Mutations at the interface of a nanobody with UPF0235 protein YM304_42320

The target, UPF0235 protein YM304_42320 from Ilumatobacter, was represented by this sequence: MAASDWWSATETGITMSIRATPGAKQSAVMEVGPDHVRIRLAARAVEGQANAALVAFVAKLCGVRKSAVTIRRGETSRIKLVAVDGIDAPPPTLT

The starting binder was a nanobody of 118 residues: QVQLQESGGGLVQAGGSLRLSCAASGTTVSTSQSGWYRQAPGKEREFVATITRRGRTNYADSVKGRFTISRDNAKNTVYLQMNSLKPEDTAVYYCAVNDLYKSRRAYWGQGTQVTVSS

Residues are numbered sequentially along each chain, not by an antibody scheme. All structures were computed, so every effect on binding is a prediction rather than a measurement.

The site centred on the target's C-terminal stretch, where a loop carrying Gly86, Asp88 and Ala89 led into a helical turn at Pro92 and Thr93. The nanobody's Gln33, in CDR1, hydrogen-bonded to this loop's backbone, while Thr52, Arg53 and Leu100 gathered around the target's Asp88. Its Tyr37, Ala96, Ala106 and Trp108 enclosed the target's Pro92. On the flanks, the nanobody's Phe47 met the target's Gly63, and CDR3 reached Ser4 and Trp7. Each variant was made from, and compared with, the best design so far, called the parent.

1. Glutamine in place of Asn98, in CDR3, was predicted to improve binding. The asparagine had only grazed the target's Ala89, whereas glutamine hydrogen-bonded to the backbone of Pro90 and packed against Pro92. The extra methylene probably brought the amide within reach of the proline's carbonyl oxygen. This variant became the parent.

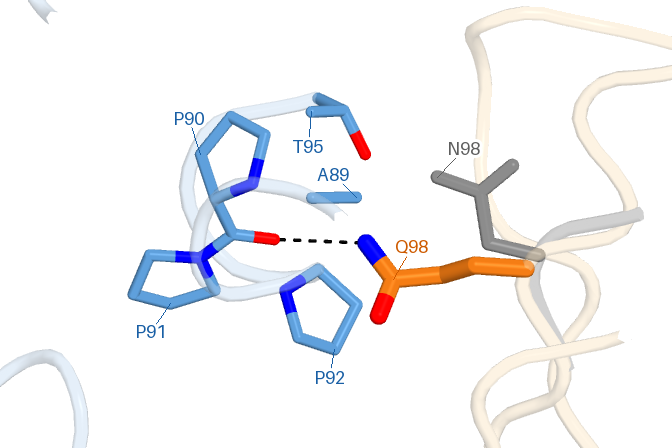
Glutamine (orange) in place of Asn98 (gray), with the target's Ala89, Pro90, Pro91, Pro92 and Thr95 in blue. In every panel, a dashed line is a polar contact in that particular model; only those that persist from model to model count as bonds in the text.

2. With threonine in place of Arg56, in CDR2, predicted binding was essentially unchanged. Arginine had rested against the target's Gly86, which the shorter threonine scarcely reached. Neither that packing nor the positive charge appeared to matter much, and the parent was kept.

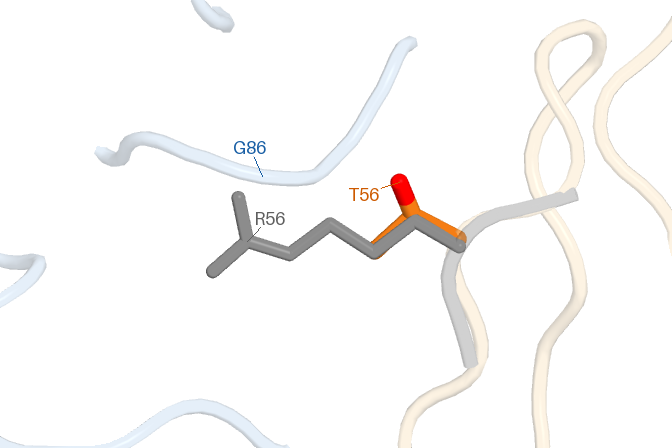
Threonine in place of Arg56, beside the target's Gly86.

3. Phenylalanine in place of Gln98 was predicted to bind about as well as the parent. The ring gave up the hydrogen bond to the target's Pro90 and the packing on Pro92, and lay against Trp7, Ala89, Pro90 and Thr95 instead. Broader nonpolar contact may have offset the lost bond, but glutamine stayed.

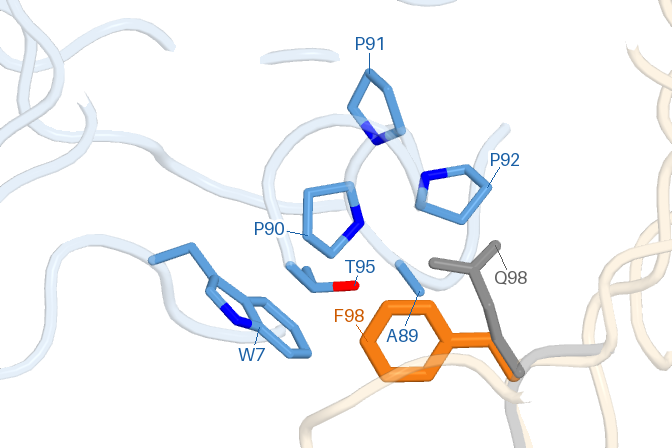
Phenylalanine in place of Gln98, among the target's Trp7, Ala89, Pro90 to Pro92 and Thr95.

4. Histidine in place of Asn58, in CDR2, was predicted to improve binding. Like asparagine, it hydrogen-bonded to the backbone of the target's Gly86, but it also packed on Val64. Elsewhere, the nanobody's Tyr37 gained contact with the target's Thr93. An imidazole offers both a donor and a flat face, which plausibly suited a carbonyl with a nonpolar neighbour. The mutation was carried forward alongside Gln98.

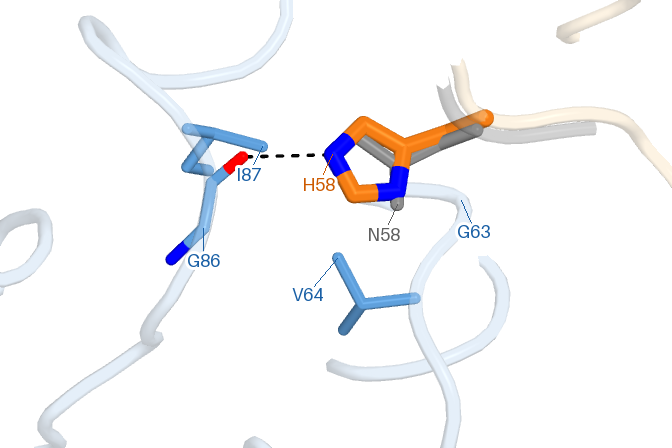
Histidine in place of Asn58, with the target's Gly63, Val64, Gly86 and Ile87.

5. Arginine in place of Tyr59, also in CDR2, made no appreciable difference to predicted binding and was not retained. Both side chains merely brushed the target's Gly63, so the new charge had no evident partner.

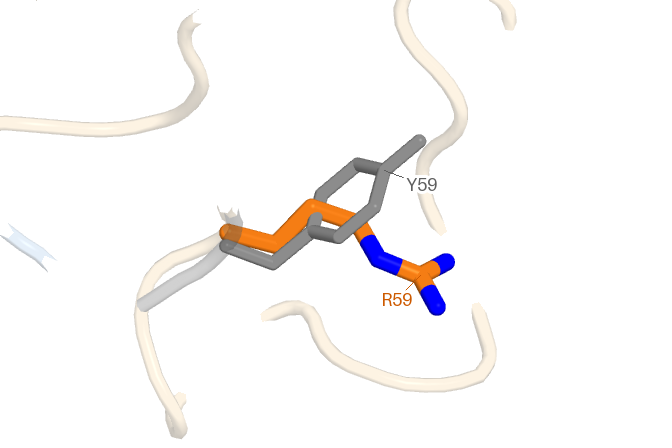
Arginine in place of Tyr59, with no target residue near enough to be drawn.

6. Leucine in place of Tyr59 likewise left predicted binding where it was. Even the faint contact with the target's Gly63 lapsed. That aromatic, charged and aliphatic residues performed alike suggested a position outside the working interface, and tyrosine remained.

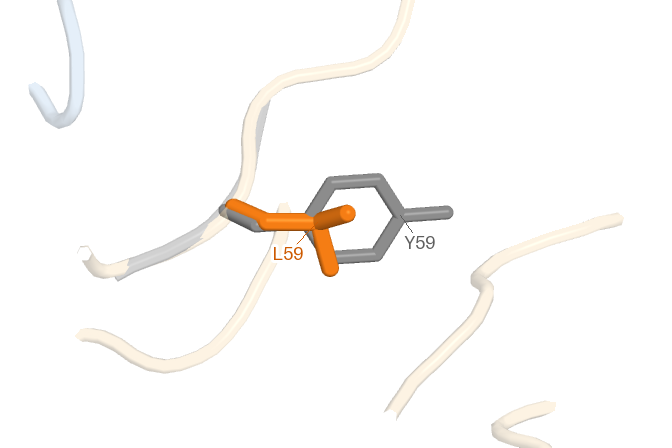
Leucine in place of Tyr59, without any target residue in drawing range.

7. Glycine in place of Arg104, in CDR3, was predicted to improve binding. Arginine had formed a salt bridge with the target's Asp5, packed on Trp7 and bonded to its backbone. These contacts gave way to a hydrogen bond from the backbone of Gly104 to the target's Thr95. The nanobody's Gln98 also bonded to Thr95, the backbone of Ser103 bonded to Trp7, and Leu100 shifted its packing from Trp7 to Asp88. Packing of Tyr37 on the target's Thr93, and of Arg53 on Asp88, was lost. Removing arginine apparently let CDR3 settle into an arrangement worth more than the salt bridge. This variant became the parent.

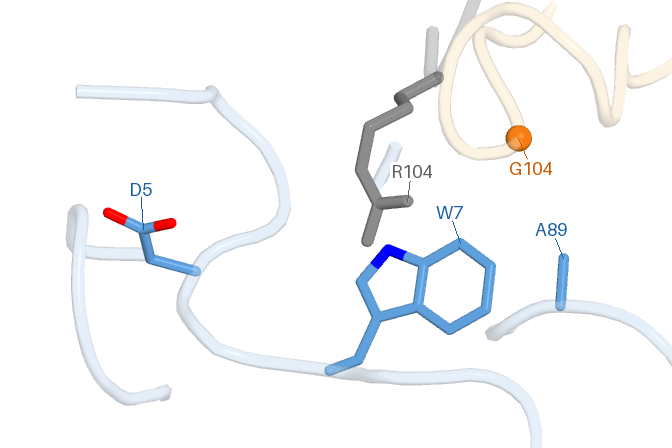
Glycine in place of Arg104, near the target's Asp5, Trp7 and Ala89.

8. Predicted binding held steady with proline in place of Ala96, at the base of CDR3. Both residues packed on the target's Pro92, and the nanobody's Tyr37 regained contact with Thr93. Either compact, nonpolar side chain seemed adequate, and alanine was kept.

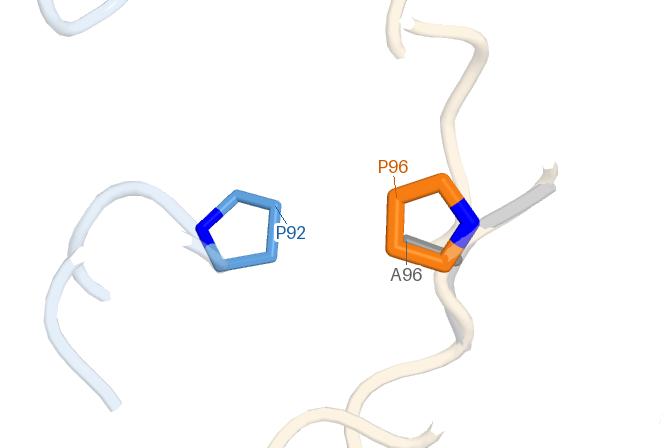
Proline in place of Ala96, next to the target's Pro92.

9. Tryptophan in place of Leu100, in CDR3, was predicted to impair binding. It preserved the packing on the target's Asp88 and reached Ala9, and the nanobody's Arg53 returned to Asp88, but Ser103 lost its backbone bond to Trp7. The bulky indole may have strained the loop, although the contacts alone did not establish this. Leucine was retained.

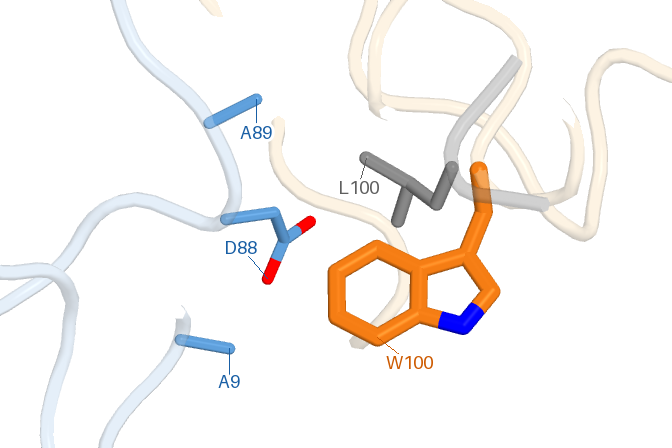
Tryptophan in place of Leu100, with the target's Ala9, Asp88 and Ala89.

10. Tyrosine in place of Gln33, in CDR1, was predicted to impair binding severely. Glutamine had hydrogen-bonded to the backbone of the target's Asp88 and Ala89, whereas tyrosine only packed against these residues and Ile87. The nanobody's Arg53 gained packing on Asp88, but Ser103 and Gly104 lost their backbone bonds to Trp7 and Thr95. The ring probably left polar backbone groups unpaired and displaced CDR3. The variant was discarded.

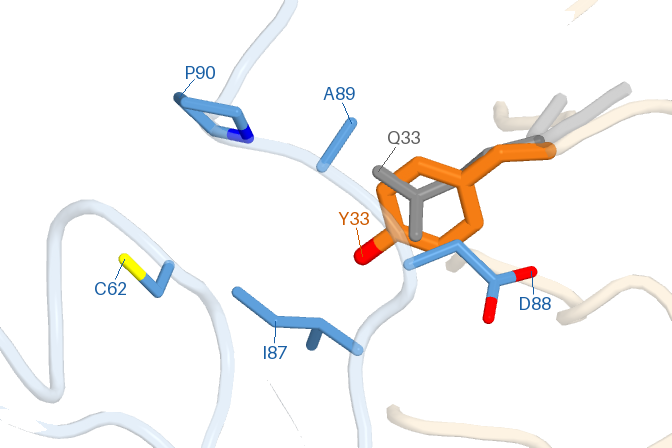
Tyrosine in place of Gln33, with the target's Cys62 and Ile87 to Pro90.

11. Glutamine in place of Arg105, in CDR3, had no clear effect on predicted binding. Each residue made only glancing contact with the target's Thr95, so the charge seemed dispensable. The parent stood.

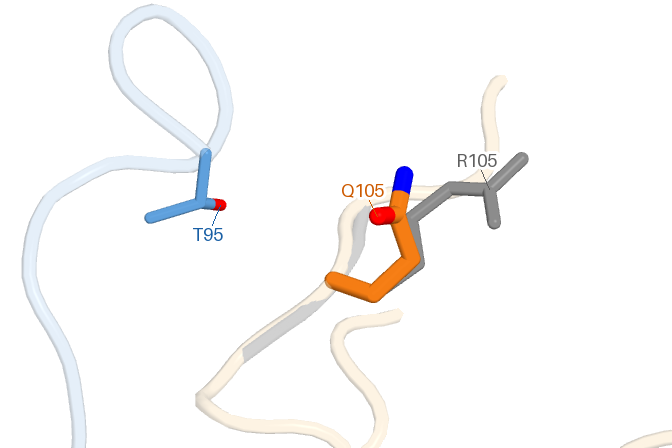
Glutamine in place of Arg105, beside the target's Thr95.

12. Glutamine in place of Ser103, in CDR3, was predicted to be neutral. The backbone bond to the target's Trp7 was exchanged for packing on Ser4 and hydrogen bonding to that residue, including its backbone. One attachment to the N-terminal segment seemed as good as the other, and serine stayed.

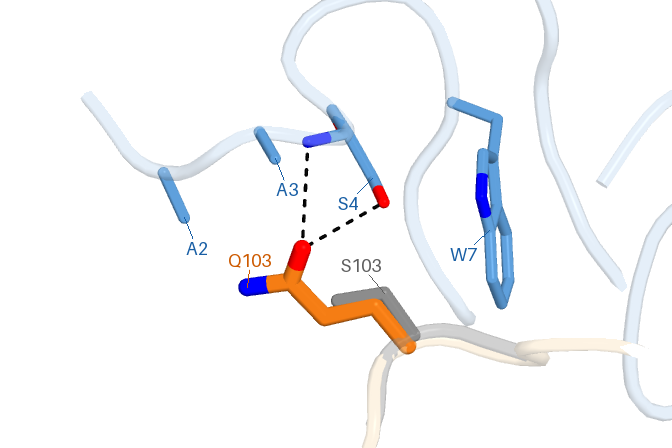
Glutamine in place of Ser103, with the target's Ala2, Ala3, Ser4 and Trp7.

13. Tyrosine in place of Gly104 was predicted neither to improve nor to impair binding. It kept the backbone bond to the target's Thr95 and added packing on Trp7, Asp88 and Ala89. The nanobody's Arg53 packed on Asp88 and formed a salt bridge with it, while Leu100 lost Asp88 and Ser103 lost its bond to Trp7. Since a large ring was tolerated, glycine's advantage over arginine was unlikely to reflect size alone, and the shared bond to Thr95 was a likelier cause. Glycine was kept.

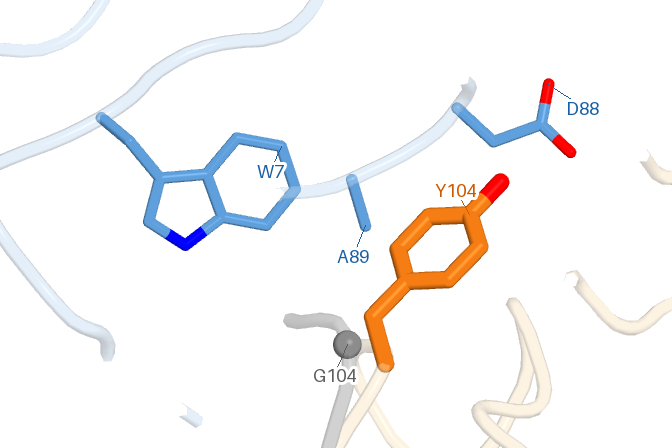
Tyrosine in place of Gly104, among the target's Trp7, Asp88 and Ala89.

14. With alanine in place of Ser103, predicted binding matched that of the parent, which was retained. The bond to the target's Trp7 persisted, as suited an interaction made by the main chain, and the serine hydroxyl appeared unnecessary.

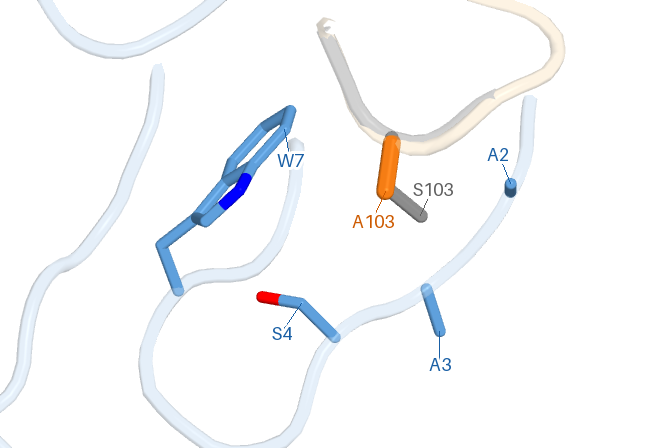
Alanine in place of Ser103, near the target's Ala2, Ala3, Ser4 and Trp7.

15. Tryptophan in place of Gln98 was predicted to impair binding. It packed on the target's Trp7, Ala89, Pro90, Pro92 and Thr95 but lacked glutamine's hydrogen bonds to Pro90 and Thr95. The nanobody's Ser103 and Gly104 also lost their backbone bonds, and neither renewed Tyr37 packing on Thr93 nor Arg53 packing and pairing with Asp88 compensated. Phenylalanine had been tolerated, but it was smaller and was tested before the bonds to Thr95 existed, so either difference could have mattered. Glutamine remained.

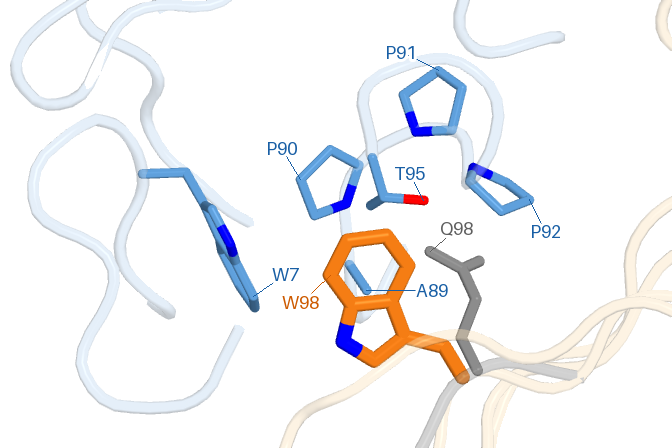
Tryptophan in place of Gln98, with the target's Trp7, Ala89, Pro90 to Pro92 and Thr95.

16. Glutamate in place of Gln98 was predicted to impair binding greatly, and was not adopted. Packing on the target's Pro92 survived, but the bonds to Pro90 and Thr95 vanished, as did the backbone bonds of the nanobody's Ser103 and Gly104. Arg53 again packed and paired with the target's Asp88. Although glutamate resembles glutamine in shape, its carboxylate cannot donate a hydrogen bond to a carbonyl. Because phenylalanine had managed without that bond, the unpaired charge in a largely nonpolar setting was probably the heavier cost.

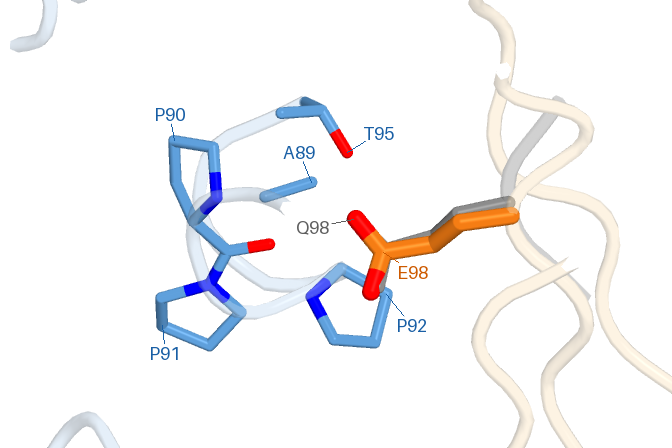
Glutamate in place of Gln98, with the target's Ala89, Pro90 to Pro92 and Thr95.

The best design was variant 7, combining His58, Gln98 and Gly104. Its interface was modelled with confidence, and it was predicted to bind far better than the starting nanobody.

Its sequence was: QVQLQESGGGLVQAGGSLRLSCAASGTTVSTSQSGWYRQAPGKEREFVATITRRGRTHYADSVKGRFTISRDNAKNTVYLQMNSLKPEDTAVYYCAVQDLYKSGRAYWGQGTQVTVSS

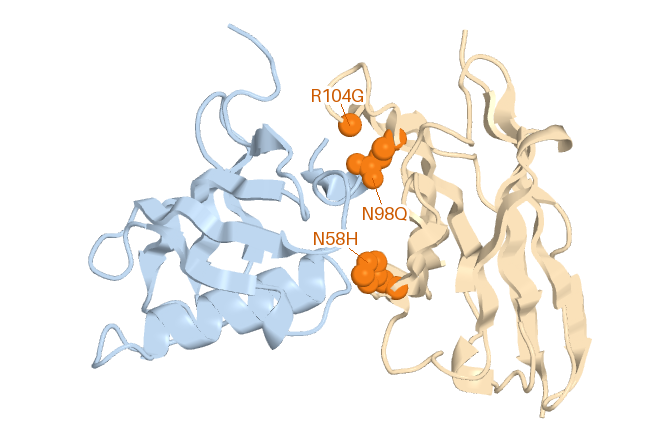
The final complex, with the target pale blue, the nanobody pale orange and the side chains that differ from the start as orange spheres.

Overall, the predictions favoured a binder that hydrogen-bonded along the target's C-terminal stretch. They favoured neutral polar side chains facing its backbone: glutamine at binder position 33 for Asp88 and Ala89, glutamine at 98 for Pro90 and also Thr95, and histidine at 58 for Gly86, with packing on Val64. At 104, glycine and tyrosine both allowed a main-chain bond to Thr95, which arginine had not made. Leucine was preferred to tryptophan at 100, and alanine or proline served at 96, within an aromatic surround for the target's Pro92 that was never varied. Positions 56, 59, 103 and 105 tolerated the changes tried. The mutations to avoid were tyrosine at 33 and glutamate at 98 above all, followed by tryptophan at 98 or 100. Extra packing or a salt bridge did not, in these models, make up for disrupting the hydrogen bonds along that stretch.